Minibinder mutants against a bacterial HNH domain-containing protein

Target, an HNH domain-containing protein from bacteria: MAKRKKSLKTKLKIKAITLAKLRAKERDGYICQKCDKEVSGRNCHGSHVIPVSQDGRLACDVLNIKAMCTHCHMFWWHKDPLAAQPWFKSKFPERWKYLQKERINNLKKGAIQISFYEQILEELDT

Starting binder: SDEEIRAMRELVREYMRRTGMSKSAKLNLKKMPFASFKVLYKRVQRRLKDKSPEAQAAALAKMLQ

Here is the predicted structure of the unmutated complex.
Amino acid sequence: MAKRKKSLKTKLKIKAITLAKLRAKERDGYICQKCDKEVSGRNCHGSHVIPVSQDGRLACDVLNIKAMCTHCHMFWWHKDPLAAQPWFKSKFPERWKYLQKERINNLKKGAIQISFYEQILEELDT
Amino acid sequence: SDEEIRAMRELVREYMRRTGMSKSAKLNLKKMPFASFKVLYKRVQRRLKDKSPEAQAAALAKMLQ
Repeated sequence: MAKRKKSLKTKLKIKAITLAKLRAKERDGYICQKCDKEVSGRNCHGSHVIPVSQDGRLACDVLNIKAMCTHCHMFWWHKDPLAAQPWFKSKFPERWKYLQKERINNLKKGAIQISFYEQILEELDT
Repeated sequence: SDEEIRAMRELVREYMRRTGMSKSAKLNLKKMPFASFKVLYKRVQRRLKDKSPEAQAAALAKMLQ
């Protein structure tokens, strides 16, 4: 039984998300945006505001990613979205407004093309 | 151009100083790698291209607070 290779589109998506998380952590100074602790290495998560499953284009948008320590990411953000989402809206009201507008606009678009990820990677690889 | 983007970062810094944004927001922008600021700028540019540089800087600062 042979394993299927990842498509080029999937490989580019993974690269784009990985680089976007790196750029978001750099922007956030490697400080957890919830608890304000300095975080490093595997303890620093690039945490999506709008889930990847809901919007694949925002999955690689740095404004949709925030640095979080493991505790806040796994045991607060994911466990209590009813508290966590309003917290994001309150702390980052302009980013929240941007994300809602982009999410709605993206609903009008068709399937994500390889060229989208290529352009995002060029943007992220400054 | 990169020079235009660097000028925009200085406008954002001035906006933060003038409006009294938190010390942590101002310090974070000062320490932010240029690559990270450039990515942020490009993400919002198409929404802000028709606005004055000052209005663009204000919008970027508010996203970073």

All structures and all effects on binding described here are computed predictions, not measurements.

1. Ser36Asp is predicted to be very harmful, leaving no reliable binding pose. In the starting design, Ser36 of binder helix 3 hydrogen-bonds to target Glu26 and rests against Arg27. Aspartate probably brings its negative charge too close to that glutamate. The starting design is kept.

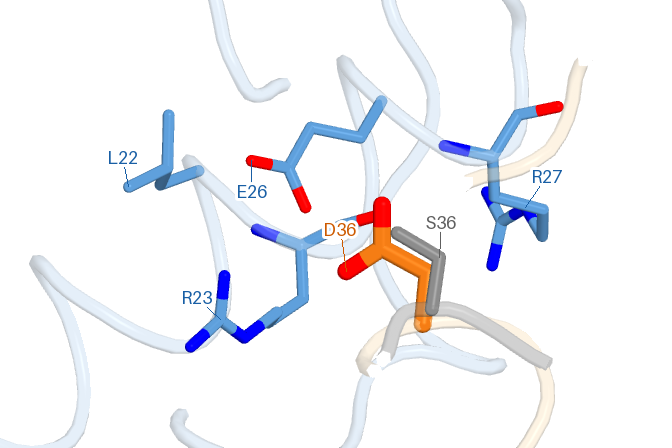
Ser36Asp overlaid on the earlier pose near target Arg23, Glu26 and Arg27, with the old side chain gray, the new one orange and target residues blue. Here and below, any dashes link polar atoms that lie close in one sampled model; a bond that most other predictions lack is treated as absent in the text.

2. With Val44Tyr/Arg46Lys/Met63Arg, predicted affinity decreases sharply and the pose becomes uncertain. In helix 3, binder Val44 only grazed target Leu63, and Arg46 had no lasting contact. Met63, in helix 4, lay against target Leu63, Glu94, Arg95 and Tyr98. A positive charge may suit that partly hydrophobic site poorly, though the bulky tyrosine could also be responsible.

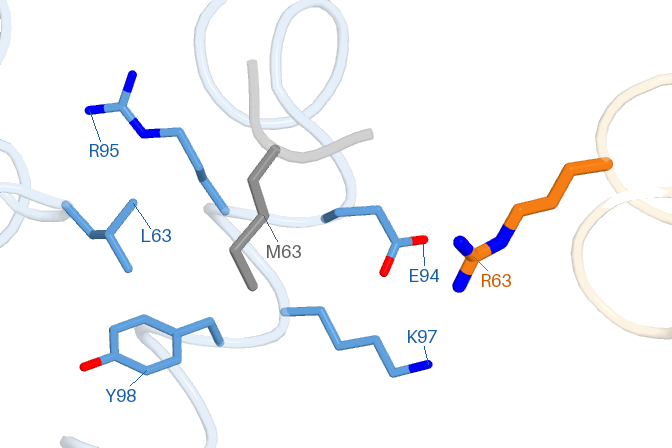
Met63Arg overlaid on the earlier pose, among target Leu63, Glu94, Arg95 and Tyr98.

3. Ala35Met is expected to hurt badly. Binder Ala35, in helix 3, only brushed target Arg23 and Thr126, and the mutant cannot be placed with confidence. A long nonpolar side chain may be a poor match for these polar surroundings, but such light contacts hardly explain so large a loss.

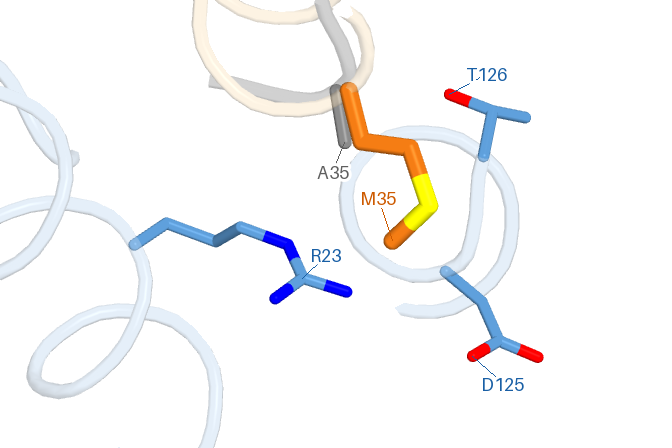
Ala35Met beside target Arg23, Asp125 and Thr126.

4. The modelled interface deteriorates severely with Asn28Val/Ser36Asp/Val39Ala, and no dependable pose remains. Valine cannot make the side-chain hydrogen bond from binder Asn28, in helix 2, to the backbone of target Arg27. Alanine shortens Val39, which sat against target Arg23, Val62 and Leu124. Since Asp36 alone already disrupts the model, the cost of these other replacements is unknown.

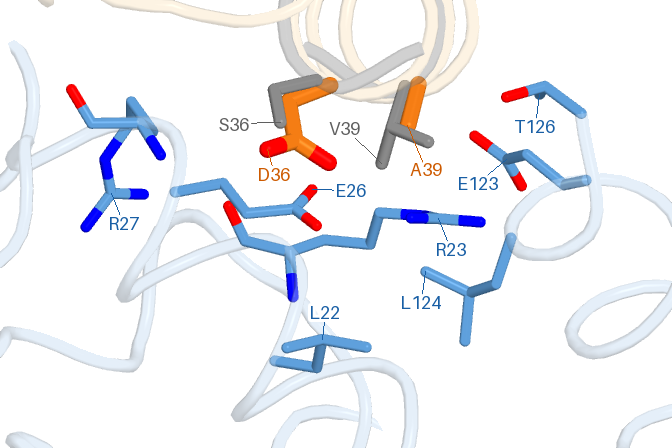
Ser36Asp and Val39Ala overlaid on the earlier pose, near target Arg23, Glu26, Arg27 and Leu124.

5. Lys26Gln is predicted to be helpful. Neither lysine nor glutamine at this position in binder helix 2 keeps a contact with the target, so the contacts do not explain the gain. Removing a positive charge may matter indirectly. This mutant becomes the best design so far.

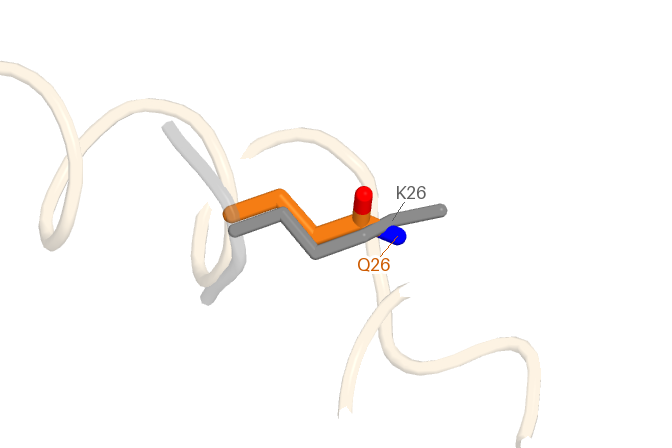
Lys26Gln, with no target residue near enough to be drawn.

6. Predicted affinity increases with Lys23Glu/Asn28Arg/Ser36Ala. Binder position 23, in helix 2, stays out of contact. Asn28 had hydrogen-bonded to the backbone of target Arg27 and Gly29, whereas Arg28 lies against Asp28, a plausible neighbour for a positive side chain. Ala36 still packs against target Glu26 without serine's hydrogen bond, which therefore seems dispensable. No single replacement can take the credit, and all three are carried forward.

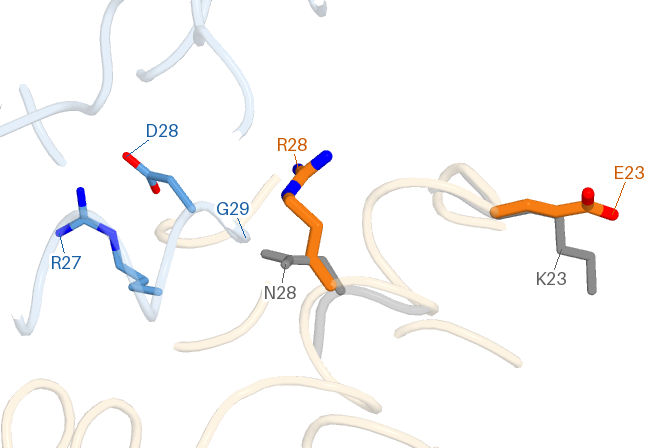
Asn28Arg and Lys23Glu, with target Arg27, Asp28 and Gly29.

7. Glu4Asp/Ala35Lys/Lys51Gln leaves predicted affinity about the same. Binder positions 4, in helix 1, and 51, in a loop, have no steady contact before or after. Lys35 reaches further than alanine and packs against target Arg23 and Thr126, but repulsion from the arginine may offset that gain. Its tolerance suggests that length alone was not methionine's problem. The mutant is not kept.

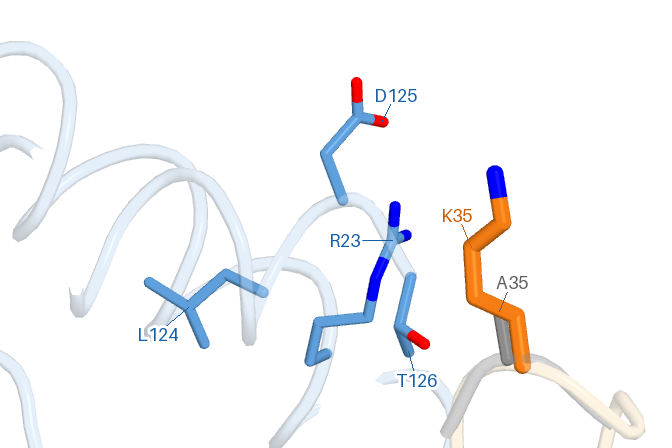
Ala35Lys near target Arg23, Leu124, Asp125 and Thr126.

8. Leu27Gln is predicted to be harmless, though no help. Neither side chain at this site in binder helix 2 holds a contact with the target, which fits the indifference to a polar replacement. Leu27 stays.

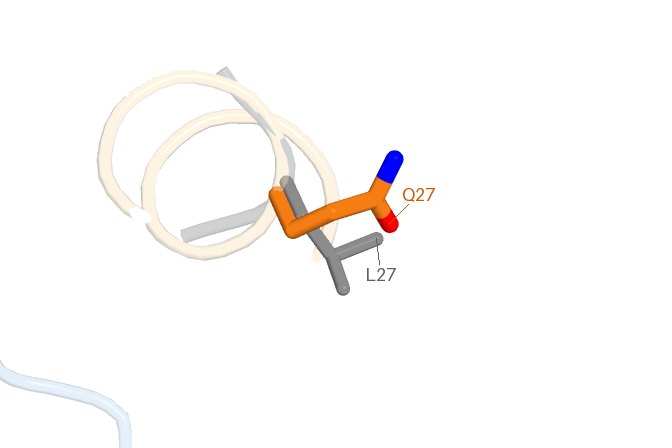
Leu27Gln, with no target residue within drawing range.

9. With Pro33Lys/Arg43Ala/Gln65Gly, the modelled interface deteriorates greatly. Binder Arg43, in helix 3, formed salt bridges with target Asp61 and Glu123, and alanine reaches neither. Lys33 lies against target Glu26 as the loop proline did, and Gly65, like the terminal glutamine, only skims the target near Lys91.

Elsewhere, binder Leu40, Lys42 and Arg47 lose contacts with target Leu63, Glu123 and Glu102, respectively, while binder Lys31 gains bonds to Gly29 and Glu38. Losing Arg43 plausibly loosens helix 3, although this replacement is not tested alone.

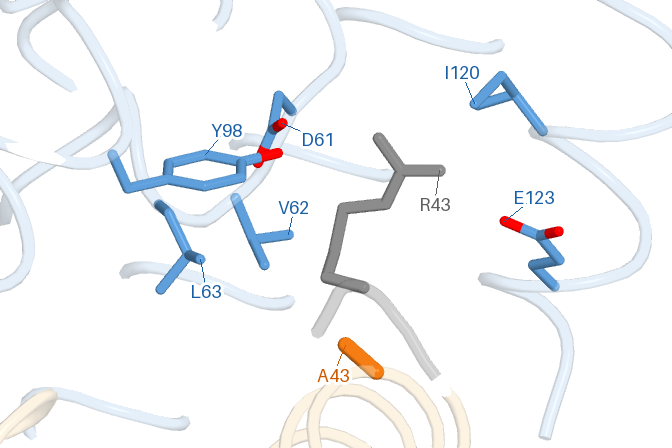
Arg43Ala facing target Asp61, Val62, Leu63 and Glu123.

10. Leu11Ala/Arg28Lys is expected to make little difference. Binder position 11, in helix 1, is out of contact either way. Lys28 keeps arginine's packing against target Asp28, also touches Arg27, and hydrogen-bonds to Gln33. Either long, positive side chain seems to suit this spot. The best design so far is unchanged.

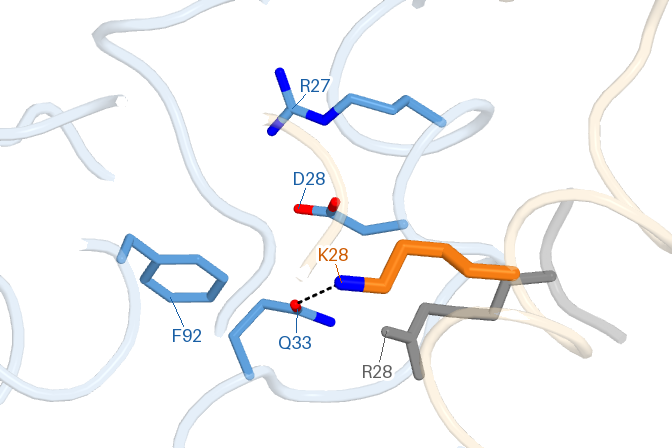
Arg28Lys beside target Arg27, Asp28 and Gln33.

11. Predicted affinity holds roughly steady with Gln65Asn. The binder's terminal glutamine only grazed target Lys91, Phe92 and Pro93, while the shorter asparagine hydrogen-bonds to the backbone of Lys91. A bond at a potentially mobile chain end may be worth little, and the replacement is not adopted.

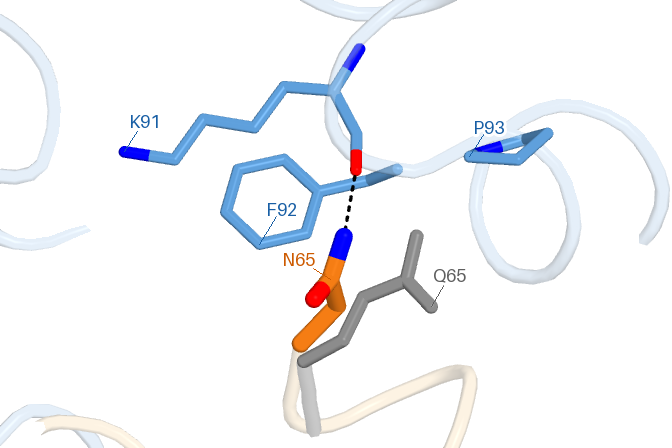
Gln65Asn next to target Lys91, Phe92 and Pro93.

12. The modelled interface improves with Met8Leu/Ala35Lys. Binder position 8, in helix 1, has no steady target contact with either residue. Lys35 again packs against target Arg23 and Thr126, close to the arginine's like charge, but now also forms a salt bridge with Asp125. Binder Lys31, in helix 2, settles against target Gly29, hydrogen-bonds to its backbone and pairs with Glu38.

These salt bridges may explain the gain. However, Lys35 brought no net benefit in mutant 7, so Leu8 may contribute indirectly, or the other replacements there may have masked one. Both replacements enter the best design so far.

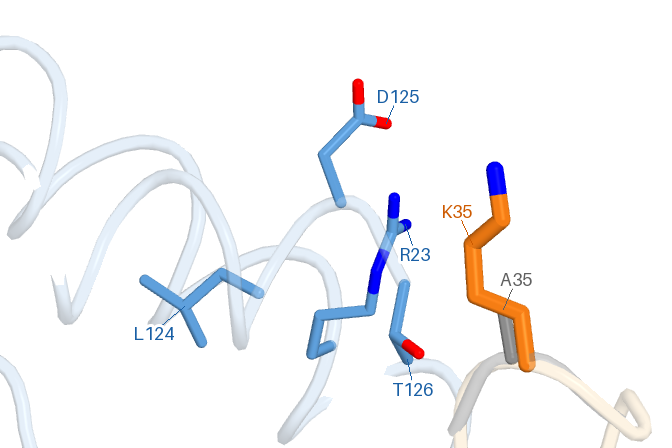
Ala35Lys with target Arg23, Leu124, Asp125 and Thr126.

13. Arg28Val/Lys35Ala/Ala36Asp is predicted to be strongly harmful, and the binder has no convincing placement. It gives up the arginine that lay against target Asp28 and Gln33, and the lysine that paired with Asp125. It also puts aspartate back at the position facing target Glu26, which may be enough to explain the result.

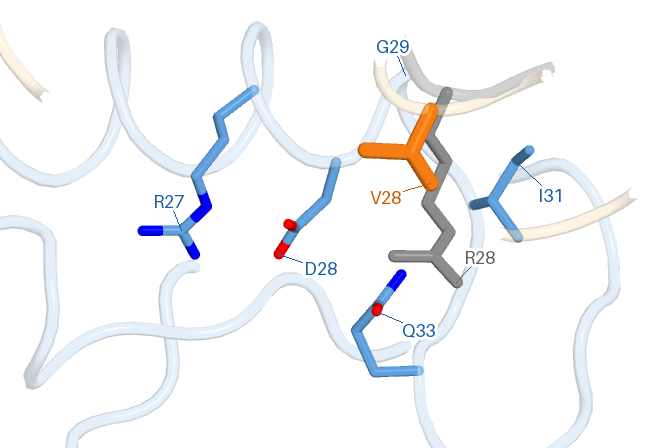
Arg28Val overlaid on the earlier pose, near target Arg27, Asp28 and Gln33.

14. Predicted affinity decreases steeply with Ala36Asp/Val39Trp/Gln56Arg, again without a reliable pose. Binder Gln56, in helix 4, had no lasting contact. Tryptophan may overfill the space that Val39 occupied among target Arg23, Val62 and Leu124, but its effect cannot be separated from the likely repulsion between Asp36 and target Glu26.

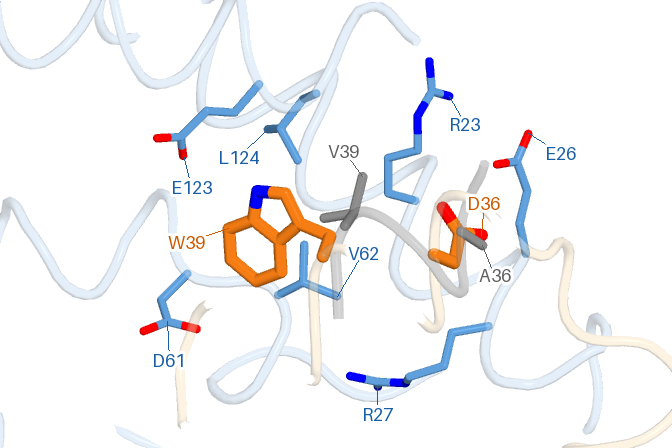
Val39Trp and Ala36Asp near target Arg23, Glu26, Val62 and Leu124.

15. Lys31Leu is expected to hurt severely, with the pose no longer well defined. Leucine can supply neither the salt bridge to target Glu38 nor the side-chain hydrogen bond to the Gly29 backbone. This lone replacement supports a role for the lysine, although earlier designs docked without those contacts, so placing a hydrophobic residue here may carry its own cost.

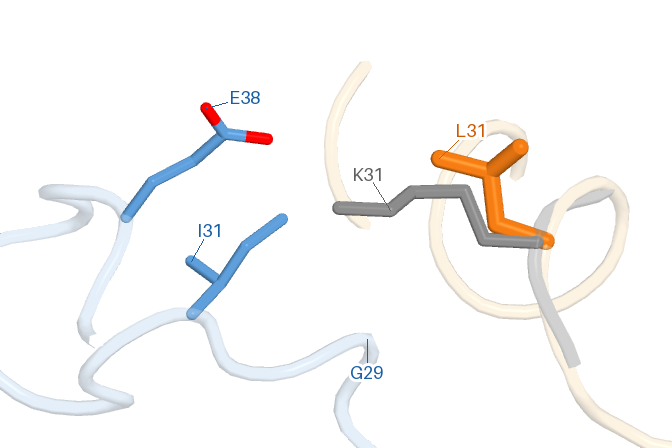
Lys31Leu overlaid on the earlier pose, beside target Gly29, Ile31 and Glu38.

16. Arg47Lys has essentially no effect on predicted affinity. Binder Arg47, in helix 3, rested on target Tyr98 and formed a salt bridge with Glu102, but also sat near the positive Lys101. Lysine only brushes Tyr98. Lost attraction and relieved repulsion may roughly cancel. Arg47 is retained.

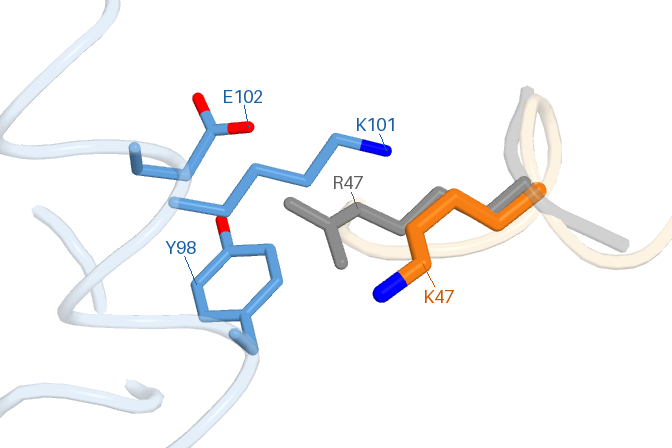
Arg47Lys near target Tyr98, Lys101 and Glu102.

17. With Leu8Val/Ala36Asp/Val39Tyr, the modelled interface deteriorates drastically and no trustworthy pose emerges. Binder Leu8 made no steady target contact. Tyrosine could crowd the site of Val39 beside target Val62 and Leu124, but Asp36 is present again, so this mutant cannot show whether an aromatic residue would fit.

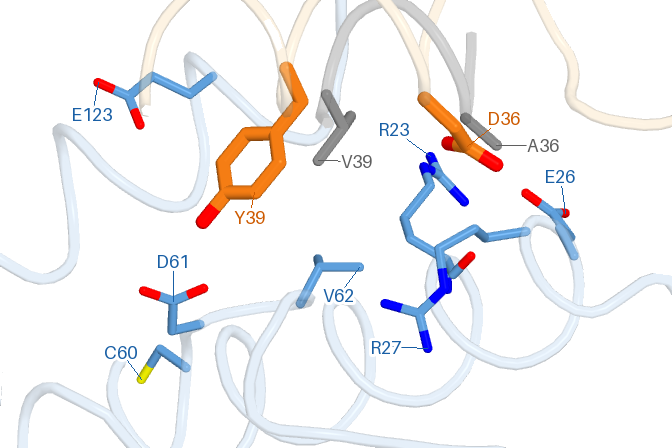
Val39Tyr and Ala36Asp near target Arg23, Glu26, Val62 and Glu123.

18. Leu27Met/Lys38His/Gln65Arg is predicted to be harmful. In the best design so far, binder Leu27 now touches target Ile31, and methionine loses that contact. His38, in helix 3, packs against target Thr126 as lysine did. Arg65 rests on target Pro93 in place of glutamine's hydrogen bond to the Lys91 backbone.

Binder Lys31 also lets go of target Gly29 and Glu38. That may outweigh the new packing of binder Arg28, Val39 and Arg47 on target Ile31, Glu123 and Glu102, respectively. Which replacement causes the shift is unclear.

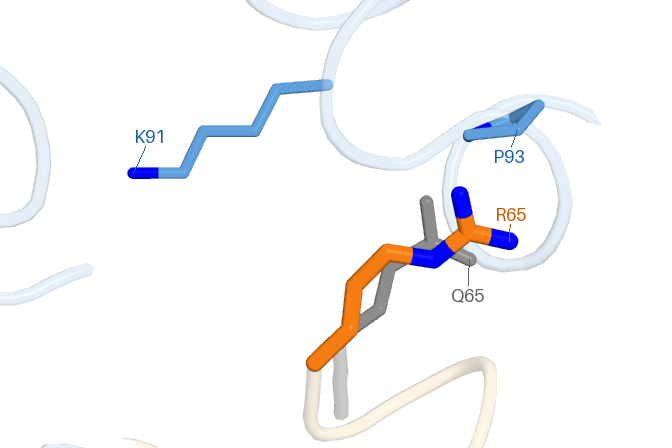
Gln65Arg beside target Lys91 and Pro93.

19. Predicted affinity decreases greatly with Pro33Asp/Lys62His. Binder position 62, in helix 4, only grazes target Glu94 with either side chain. Asp33 keeps proline's packing against target Glu26 and adds a backbone-to-backbone hydrogen bond, but brings like charges together. Although binder Ala36 gains contact with target Arg27, Lys31 loses its hydrogen bond to Gly29 and Lys35 its salt bridge to Asp125. Repulsion from Glu26 and the loss of proline's rigidity are both plausible causes, though neither is isolated.

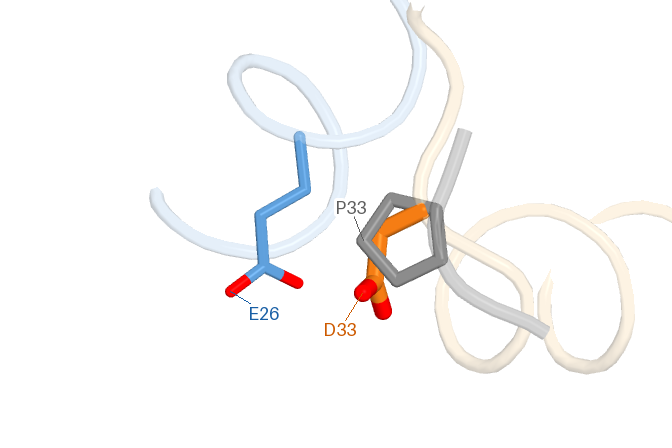
Pro33Asp against target Glu26.

The best design overall is mutant 12, which carries Met8Leu/Lys23Glu/Lys26Gln/Asn28Arg/Ala35Lys/Ser36Ala. Its modelled interface is confident and far better than that of the starting design.

Final binder: SDEEIRALRELVREYMRRTGMSESAQLRLKKMPFKAFKVLYKRVQRRLKDKSPEAQAAALAKMLQ

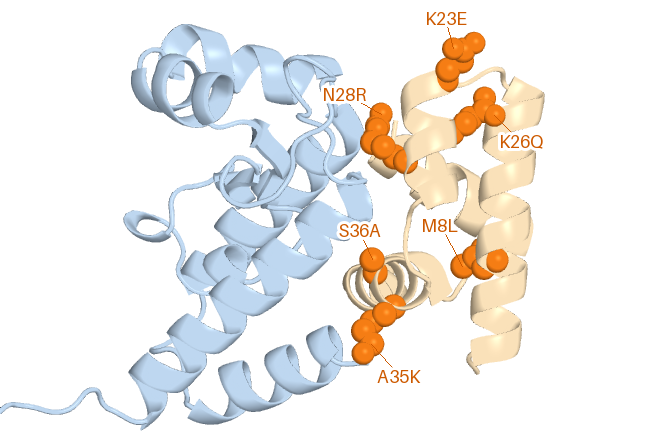
The final complex, with the target pale blue, the binder pale orange and side chains that differ from the start as orange spheres.

Against this target, the predictions favor positive side chains that reach its acidic residues. Binder Lys31 pairs with target Glu38, Lys35 with Asp125, and Arg43 with Asp61 and Glu123, while arginine or lysine at position 28 lies against Asp28. Lys31 has the most direct support, from a single replacement. Position 47 accepts either arginine or lysine, so its salt bridge to target Glu102 appears optional.

The favored design also keeps nonpolar packing: binder Val39 against target Val62 and Leu124, Leu40 and Met63 against target Leu63, and Met32 and Leu64 against Arg27. None of these is varied alone, so keeping them is a cautious choice rather than a demonstrated need. Facing target Glu26, the predictions favor a small, uncharged alanine or serine at binder position 36, with proline retained at 33.

The clearest thing to avoid is aspartate at binder position 36, since every mutant containing it loses its predicted pose. Leucine at 31 and methionine at 35 are also strongly disfavored, and aspartate at 33 and the removal of Arg43 are suspect. Extra contacts at the binder's C-terminus bring no predicted benefit, whereas a position with no steady contact, such as 26, can still affect predicted affinity.